Changes to a minibinder for 10-deacetylbaccatin III 10-O-acetyltransferase

The target is 10-deacetylbaccatin III 10-O-acetyltransferase from flowering plants, possibly just one domain of it, and the starting design is a 69-residue minibinder. Every structure and binding effect described here is computed, not measured.

Target sequence: MAATSLAFVARRGEPELVAPAGLTPRELKRLSDLDDQESLRFYRSVIYFYRGRPSRPRADPARIIRHGLAAALVHYYPIAGRLRELPGRKLAVDCTGEGVCFVEADADVALDEFGDTLCPPVPCAGQLLCLPESNSAVVVDRPLLYMKVTRLRCGGFVFGIQVCHNLVDAPGVTQFLQAVGELAGGMEAPSVRPVWARELLDARDPPCPNYEHPEY

Starting design: METVTKIKYDEDGKPSTTIKRIYDDDGRLIKAIWYDHKTKKEYTIEYNASPFDDDDDEPQDNIKYTESN

Folding the sequences together gives this model.
């Protein structure tokens, strides 16, 4: 039997909108011409697989990630908003604080059943994400981020993410998820300060501190 | 840093899958890129690349998986 013949059905919970844990600015932020490309109007998908720890089982990963997500959105508040199309086909983020889509699921499958090294194509990868492929090209007026946490039989879990590509590139997603993990772990603020405007979720070049010129 | 490329062929001798494996200076596999020549799909796998639970001395056994056109 080849590992690529794996099939399973995930038991999906009800979708939830996770809003920022506190008050956030209300504003309309235009995208740069670079980020405002029609070819970027789709959701980018990323899936993380985590093994179970038999000798040290985790607390419920969905609850932990949801908590960190709500906390991170206070700092990354444009992600909790919606993409709007303005006159002239220009895009803007409406920072409404409505929240991101979050789904919990359970799947009767162990991580090892996906193969020792996770040989692509990963079977049933679509069941590990919130959005079906047919919705990937409609980003305006919808959540900018979809998260799905699937608990596995072995005690591991799968963390599936779909994010509006106009707003977040790959380094920006990584920075955001680091913030989610840090706040879920009990930090009071993210270690890397978010950068807004066209560089909203790109943390490589954050603003410099303003203490290089003491006039005294 | 070392990149090793393997090409699998179908029954007609045409490429079916290209696999690029990237190793760090210690010889550990850190990334693999799989390309399916028939479907034109690319799959990226990054080993131990999760932003979660990296602060402890315990190694993370996690895999980041991305599909693209």
């Amino acid at each position: 039997m080849a590992a690529t013949s794996l099939a399973f059905v995930a038991r999906r919970g009800e979708p939830e909108l996770v809003a920022p844990a506190g008050l956030t600015p209300r504003e309309l932020k235009r995208l740069s011409d670079l980020d405002d490309q029609e070819s970027l109007r789709f959701y980018r998908s990323v899936i993380y697989f985590y093994r179970g720890r038999p000798s040290r089982p985790r607390a419920d990963p969905a609850r932990i990630i949801r908590h960190g997500l709500a906390a991170a959105l206070v700092h990354y508040y444009p992600i909790a908003g919606r993409l709007r199309e303005l006159p002239g086909r220009k895009l803007a983020v409406d920072c409404t604080g409505e929240g991101v889509c979050f789904v919990e699921a359970d799947a009767d499958v162990a991580l090892d059943e996906f193969g020792d090294t996770l040989c692509p194509p990963v079977p049933c990868a679509g069941q590990l994400l919130c959005l079906p492929e047919s919705n990937s090209a409609v980003v305006v007026d919808r959540p900018l981020l979809y998260m799905k946490v699937t608990r596995l039989r072995c005690g591991g879990f799968v963390f599936g993410i779909q994010v509006c590509h106009n707003l977040v590139d790959a380094p920006g997603v990584t920075q955001f998820l680091q913030a989610v993990g840090e706040l879920a772990g009990g930090m009071e603020a993210p270690s890397v300060r978010p950068v807004w405007a066209r560089e909203l979720l790109d943390a490589r070049d954050p603003p410099c501190p303003n203490y290089e010129h003491p006039e005294y | 840093m070392e990149t090793v490329t393997k090409i699998k062929y179908d029954e007609d001798g045409k490429p079916s899958t290209t696999i690029k494996r990237i190793y760090d200076d210690d010889g550990r596999l850190i990334k693999a890129i799989w390309y399916d020549h028939k479907t034109k799909k690319e799959y990226t796998i990054e080993y131990n690349a999760s932003p979660f639970d990296d602060d402890d001395d315990e190694p993370q056994d996690n895999i980041k998986y991305t599909e693209s056109n």

The binder's fifth strand pairs with a target strand, Ile63 and Tyr65 making backbone hydrogen bonds to target Phe49 and Ile47. Binder Trp34, Tyr43 and Ile45 gather around the target loop at Pro120. In a binder loop, Pro51 and Phe52 rest against the target's sheet and the helix bearing Leu177 and Gly181. Each mutant is made from the incumbent, the best design so far, and compared with it.

The first mutant has proline in place of Asp53, a loop residue that only grazes target Arg53. The model's output is improved binding. Pro53 lies against target Gly181 and Glu182. Its ring probably covers the helix and stiffens the loop, while removing a negative charge near the glutamate. This becomes the incumbent.

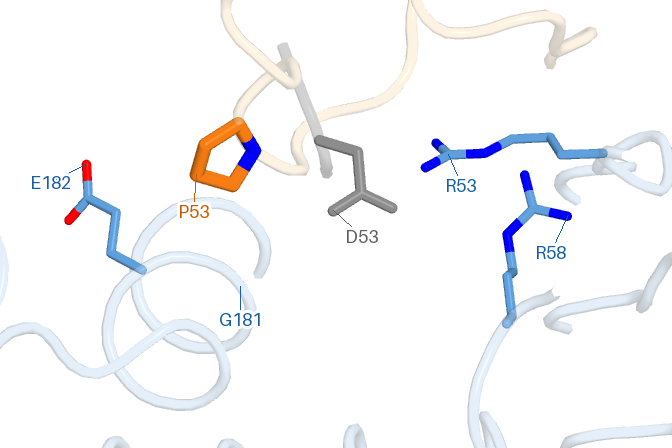
Proline in place of Asp53 near target Arg53, Gly181 and Glu182, with the old side chain gray, the new one orange and target residues blue. Dashes in these pictures mark polar contacts in a single prediction; some don't hold up in repeat predictions, and the text doesn't count them.

Next come arginine in place of Ile45, alanine in place of Glu58 and valine in place of Ile63. The isoleucines touch target Pro120 and Leu118, respectively, while Glu58 has no lasting partner. Predicted binding worsens greatly. Arg45 hydrogen bonds to the backbone of target Gly115 and Leu118, Val63 shifts to target Phe49, and binder Tyr65 loses its hydrogen bond to target Val122. Polar contacts may be a poor trade for hydrophobic cover here.

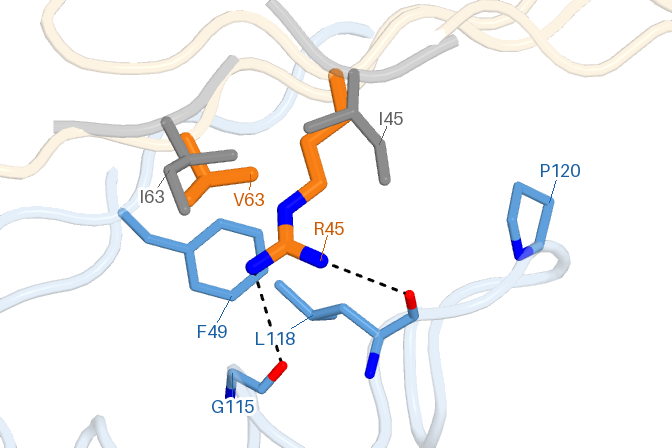
Valine in place of Ile63 and arginine in place of Ile45, with target Phe49, Gly115, Leu118 and Pro120.

Three loop changes follow: leucine in place of Ala49, which brushes target Tyr48; phenylalanine in place of Pro53, on the target helix; and isoleucine in place of Asp61, which holds target Arg51 by backbone and salt bridge. This mutant will presumably bind far more weakly. The binder shifts, Phe53 enters the pocket that Phe52 fills in the incumbent, and Ile61 lets go of Arg51. A second aromatic ring may pull the loop out of register.

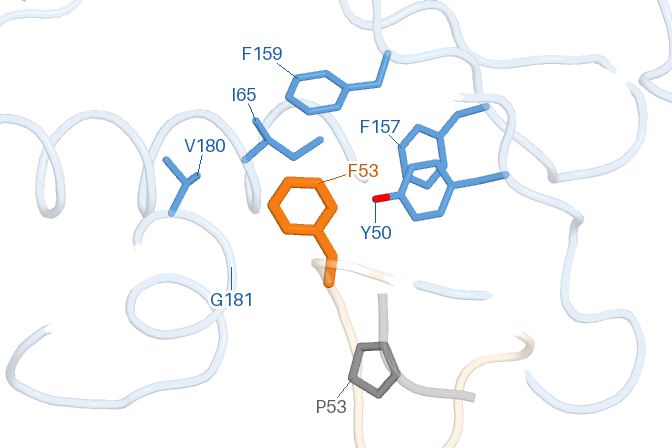
Phenylalanine in place of Pro53, with the earlier binder overlaid on the mutant's pose, near target Tyr50, Ile65 and Phe159.

Another mutant has tyrosine in place of Trp34, leucine in place of Glu42 and aspartate in place of Glu58. Only Trp34 has steady contacts, with target Cys119 and Pro120. The modelled hold on the target stays about as it was. Tyr34 keeps Pro120 but not Cys119, and Asp58 forms a salt bridge with target Arg53. The smaller ring may suffice, or loss and gain may cancel. The incumbent stays.

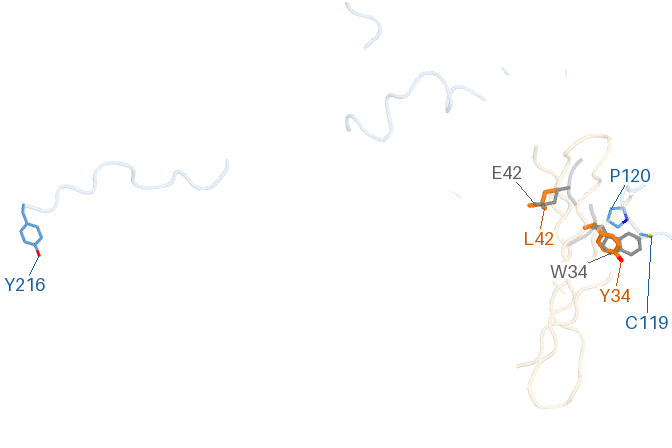
Tyrosine in place of Trp34 and leucine in place of Glu42, with target Cys119, Pro120 and Tyr216.

The binder now takes leucine in place of Ile45, lysine in place of Asp55 and alanine in place of Asp57. Ile45 touches target Pro120, Asp55 pairs with target Arg53, and Asp57 is free. The prediction is enhanced binding. Leu45 reaches target Leu118 as well as Pro120, binder Tyr47 gains a hydrogen bond to the backbone of target Thr117, and binder Asp61 pairs with Arg53. A better hydrophobic fit or a less crowded run of acids could be responsible. All three changes carry forward.

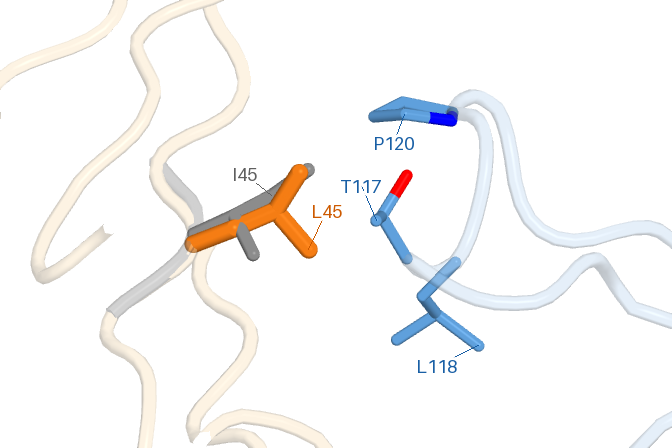
Leucine in place of Ile45, with target Thr117, Leu118 and Pro120.

The next mutant puts phenylalanine in place of both Tyr47 and Tyr65, and valine in place of Pro51. The tyrosines hydrogen bond to the backbone of target Thr117 and Val122, respectively, and Pro51 sits against target Tyr48, Leu177 and Gln178. The model gives severely impaired binding. It cannot place the binder reliably, so there are no new contacts to explain the loss.

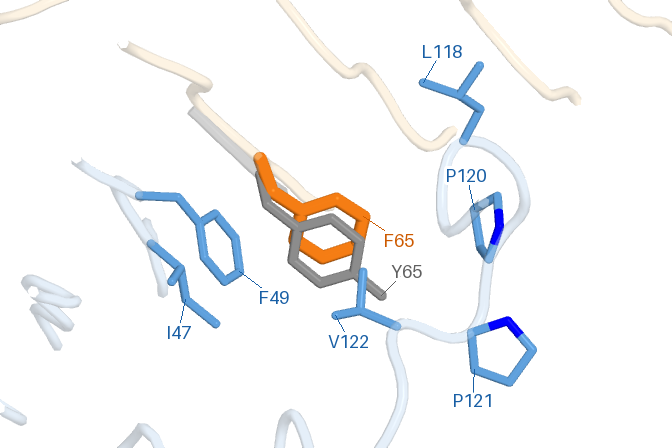
Phenylalanine in place of Tyr65, with target Ile47, Phe49, Pro120 and Val122.

Serine in place of Ala49 and of Asp56 accompanies histidine in place of Tyr65. Ala49 skims target Tyr48, Asp56 pairs with target Arg56, and the Tyr65 ring lies among target Ile47, Phe49, Leu118, Pro120 and Val122. Predicted binding falls sharply, and no dependable arrangement emerges. The smaller, more polar histidine may suit that hydrophobic site badly, though it is not tested alone.

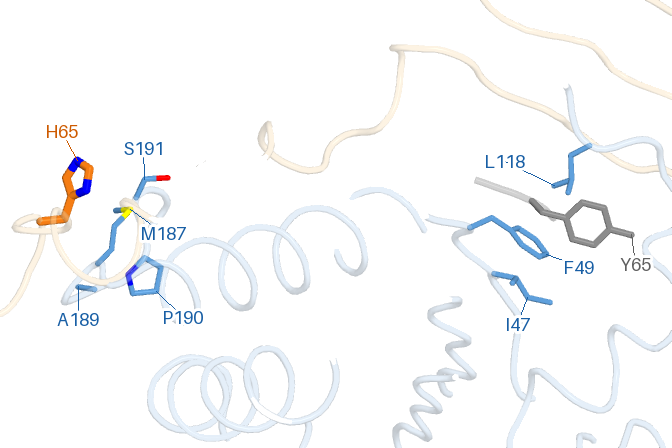
Histidine in place of Tyr65, overlaid on the earlier design's pose, with target Ile47, Phe49 and Leu118.

A single change puts leucine in place of Ile63, which pairs with the backbone of target Phe49 and touches Thr117 and Leu118. This mutant is expected to bind much more weakly. Leu63 keeps the pairing and Leu118 but trades Thr117 for side-chain contact with Phe49. Binder Tyr47 also loses Thr117, and binder Pro51 loses target Gln178. The site seems to need isoleucine's particular shape, since valine also leaned toward Phe49 in a poor mutant.

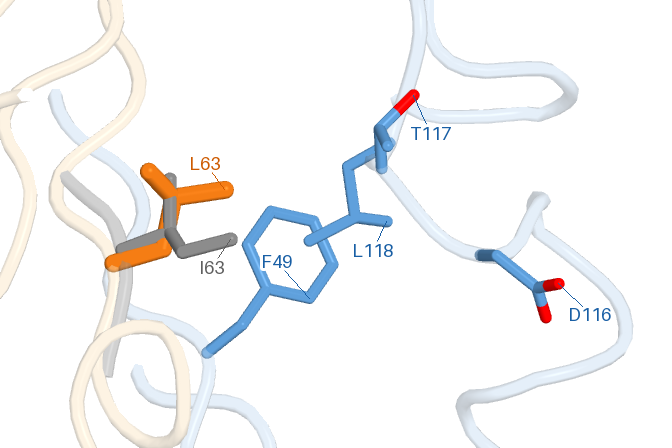
Leucine in place of Ile63, with target Phe49, Thr117 and Leu118.

Glycine then goes in place of Gln60, a loop residue that touches target Thr117 and hydrogen bonds through its backbone to target Arg51. The computed grip is essentially unchanged. Gly60 keeps the hydrogen bond, which suggests the side chain adds little. The change is not kept.

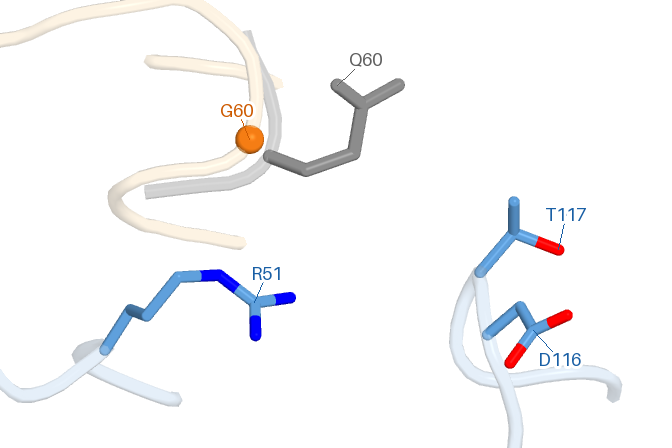
Glycine in place of Gln60, with target Arg51, Asp116 and Thr117.

The binder next receives tryptophan in place of Tyr47, histidine in place of Asp61 and alanine in place of Glu67. Tyr47 meets target Thr117, Asp61 holds target Arg51 and Arg53, and Glu67 has no steady partner. A large impairment is predicted. Trp47 stays off the target, and His61 keeps the backbone bond to Arg51 without the Arg53 salt bridge. Losing an acid beside these arginines plausibly contributes.

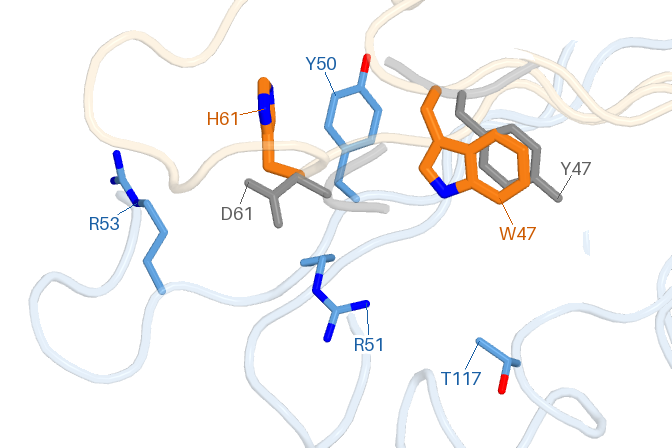
Histidine in place of Asp61 and tryptophan in place of Tyr47, with target Arg51, Arg53 and Thr117.

Another set is glutamine in place of Glu58, phenylalanine in place of Tyr65 and valine in place of Thr66. Glu58 grazes target Arg53, Tyr65 hydrogen bonds to target Val122, and Thr66 touches target Val46. The model returns much poorer binding. Gln58 and Val66 keep the old contacts, but Phe65 loses the Val122 bond and target Leu118, and binder Tyr47 leaves target Thr117. The missing hydroxyl is the likeliest cause.

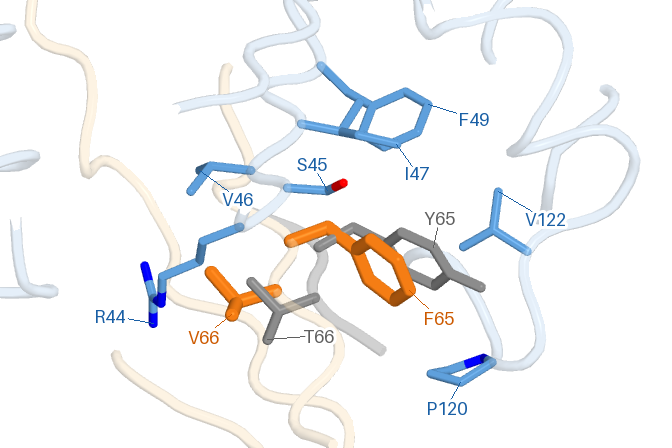
Phenylalanine in place of Tyr65 and valine in place of Thr66, with target Val46, Ile47, Phe49 and Val122.

Then come arginine in place of Tyr47, asparagine in place of Asp54 and leucine in place of Asp61. Tyr47 contacts target Thr117, and both aspartates pair with target Arg53. Binding is predicted to worsen greatly, with no trustworthy placement of the binder. Removing two acids and adding a base probably suits this arginine-rich target loop poorly.

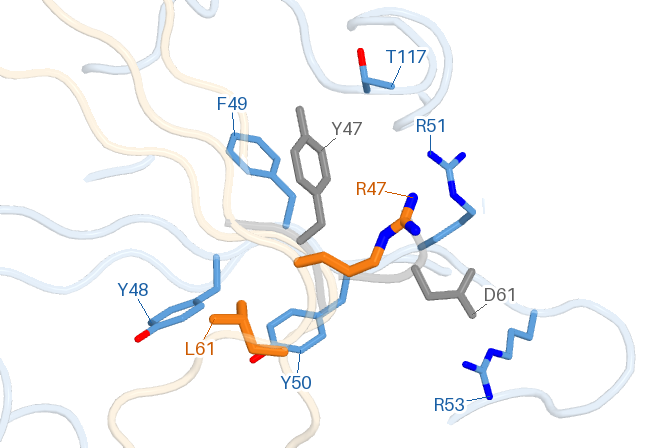
Leucine in place of Asp61 and arginine in place of Tyr47, overlaid on the earlier design's pose, with target Arg51, Arg53 and Thr117.

The following mutant has phenylalanine in place of Tyr47 and leucine in place of both Ser50 and Pro51. Tyr47 and Ser50 hydrogen bond to target Thr117 and Tyr50, respectively, while Pro51 lies between the target's sheet and helix. It will presumably bind far less well. Phe47 and Leu50 find no steady partner, and Leu51 trades target Gln178 for Phe159. Lost hydrogen bonds and a more flexible loop could both matter.

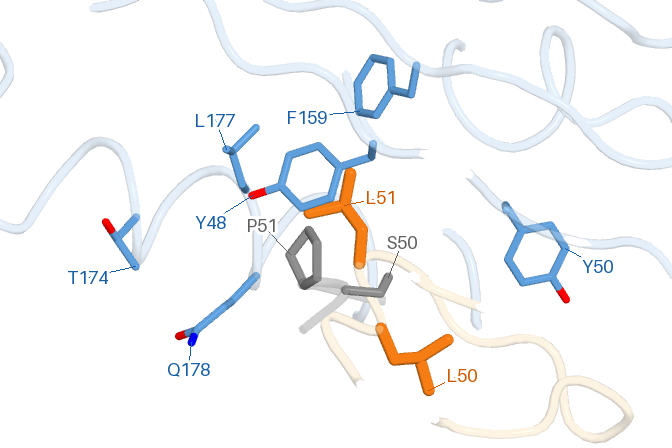
Leucine in place of Pro51 and of Ser50, with target Tyr48, Tyr50, Phe159 and Leu177.

Valine in place of Leu45 comes with asparagine in place of Pro51 and glycine in place of Asp54. The old residues touch target Leu118 and Pro120, Tyr48 and the helix, and Arg53, respectively. The predicted hold is far looser, and the binder's position is uncertain. Less hydrophobic cover and a floppier loop are possible reasons, with no contacts to confirm them.

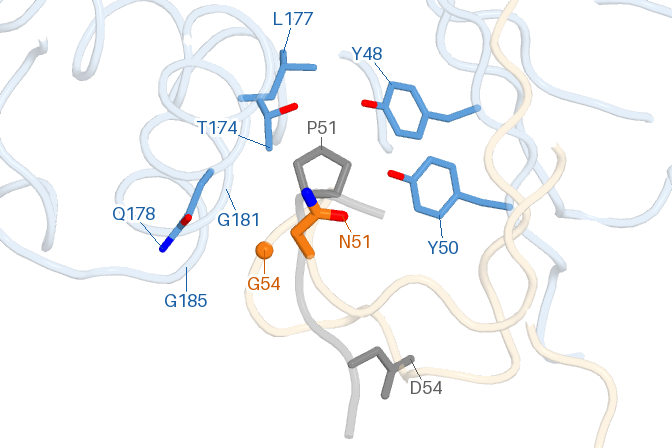
Asparagine in place of Pro51 and glycine in place of Asp54, with target Tyr48, Tyr50, Leu177 and Gln178.

The binder is now changed by serine in place of Ala32, threonine in place of Glu42 and glycine in place of Gln60. Only Gln60 steadily contacts the target, at Arg51 and Thr117. Enhanced binding follows in the model. Gly60 keeps the Arg51 bond, binder Pro53 regains a lapsed contact with target Gly181, and binder Tyr47 leaves Thr117. Glycine alone made little difference and the other two new residues stay off the target, so the contacts do not clearly explain the gain. This becomes the incumbent.

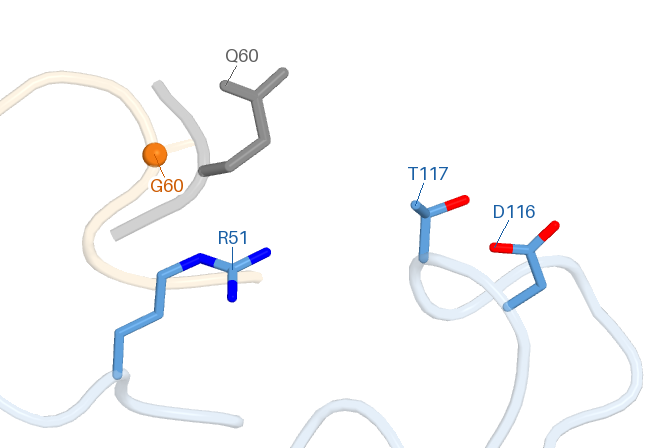
Glycine in place of Gln60, with target Arg51, Asp116 and Thr117.

Next are alanine in place of Phe52, phenylalanine in place of Tyr65 and valine in place of Ser68. Phe52 fills the pocket of target Tyr50, Ile65, Phe159, Val180 and Gly181, Tyr65 bonds to target Val122, and Ser68 brushes target Arg44. The computed result is heavily impaired binding. Ala52 moves to target Leu177 and Gln178, Phe65 lacks the Val122 bond, and binder Ser50 loses target Tyr50. Both anchors are probably weakened.

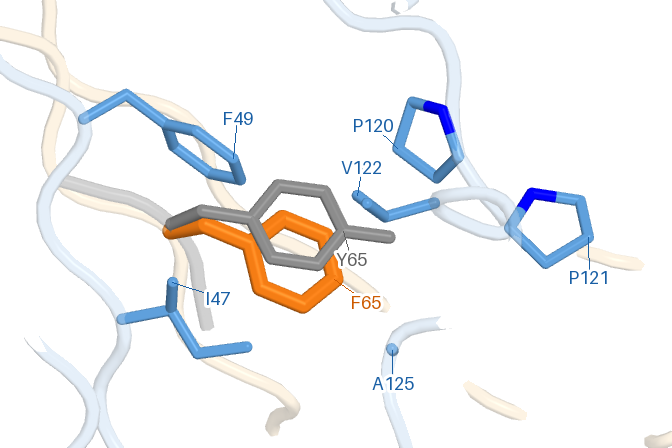
Phenylalanine in place of Tyr65, with target Ile47, Phe49, Pro120 and Val122.

Isoleucine alone goes in place of Pro51, which touches target Tyr48, Leu177 and Gln178. Predicted binding worsens. Ile51 exchanges Gln178 for target Phe159 and adds a backbone hydrogen bond to target Tyr50, while binder Pro53 slips off target Gly181. Proline's control of the loop's shape seems worth more than the new contacts, consistent with the other substitutions here.

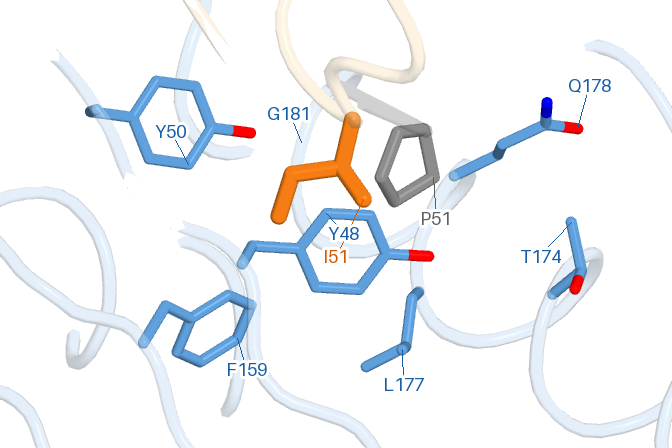
Isoleucine in place of Pro51, with target Tyr48, Tyr50, Phe159 and Leu177.

A further mutant has aspartate in place of both Lys55 and Ala57, and tyrosine in place of Gly60. Lys55 is free, Ala57 skims target Arg53, and Gly60 bonds to target Arg51. Weaker binding is expected. Asp55 forms salt bridges with target Arg53 and Arg56, Asp57 has no steady partner, and Tyr60 touches target Thr117. These gains do not explain the decline, though crowding acids back into the loop may carry a cost.

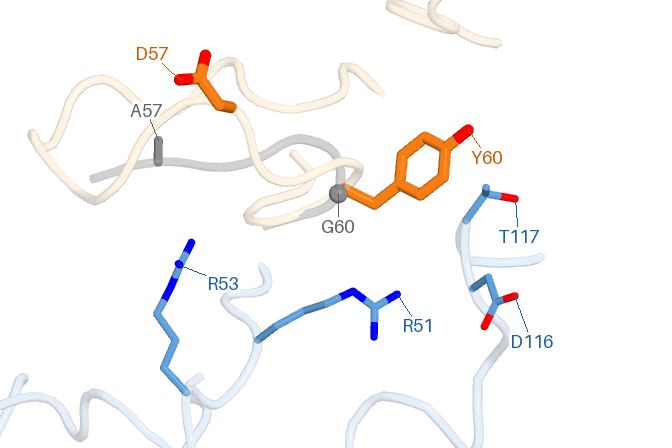
Tyrosine in place of Gly60 and aspartate in place of Ala57, with target Arg51, Arg53 and Thr117.

The best design carries Ser32, Thr42, Leu45, Pro53, Lys55, Ala57 and Gly60. It is predicted to bind far better than the start, and its interface is modelled with confidence.

Final design: METVTKIKYDEDGKPSTTIKRIYDDDGRLIKSIWYDHKTKKTYTLEYNASPFPDKDAEPGDNIKYTESN

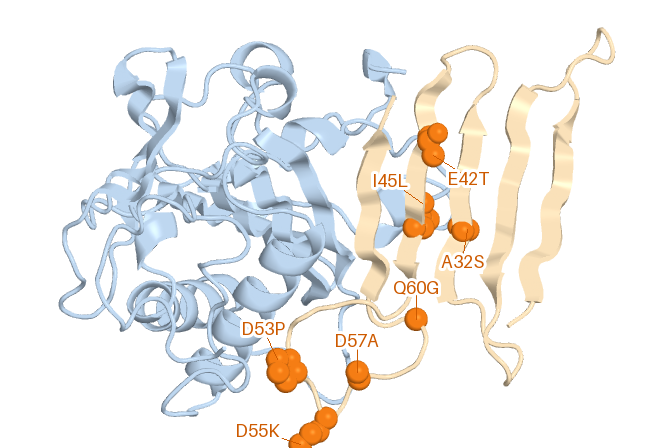
The final complex, with the target pale blue, the binder pale orange and side chains that differ from the start as orange spheres.

Against this target, the predictions favor a paired strand with isoleucine at binder position 63 and tyrosine at 65, its ring in the hydrophobic site and its hydroxyl on the backbone of target Val122. They favor aromatic or aliphatic side chains at binder positions 34, 43 and 45 around target Pro120. In the binder loop, they favor a small hydrogen-bonding Ser50, then Pro51, Phe52 and Pro53, with the phenylalanine in the pocket beside target Phe159. Aspartates at binder positions 54, 56 and 61 meet target Arg53 and Arg56, but extra acids bring no predicted benefit.

The clearest changes to avoid, each tested alone, are leucine at binder position 63 and isoleucine at 51. Evidence from combined changes also argues against arginine at 45, shrinking Phe52, phenylalanine at 53, and replacing Asp61 or Tyr65. Replacing binder Tyr47 likewise appears only in poor mutants, although its contact with target Thr117 seems dispensable.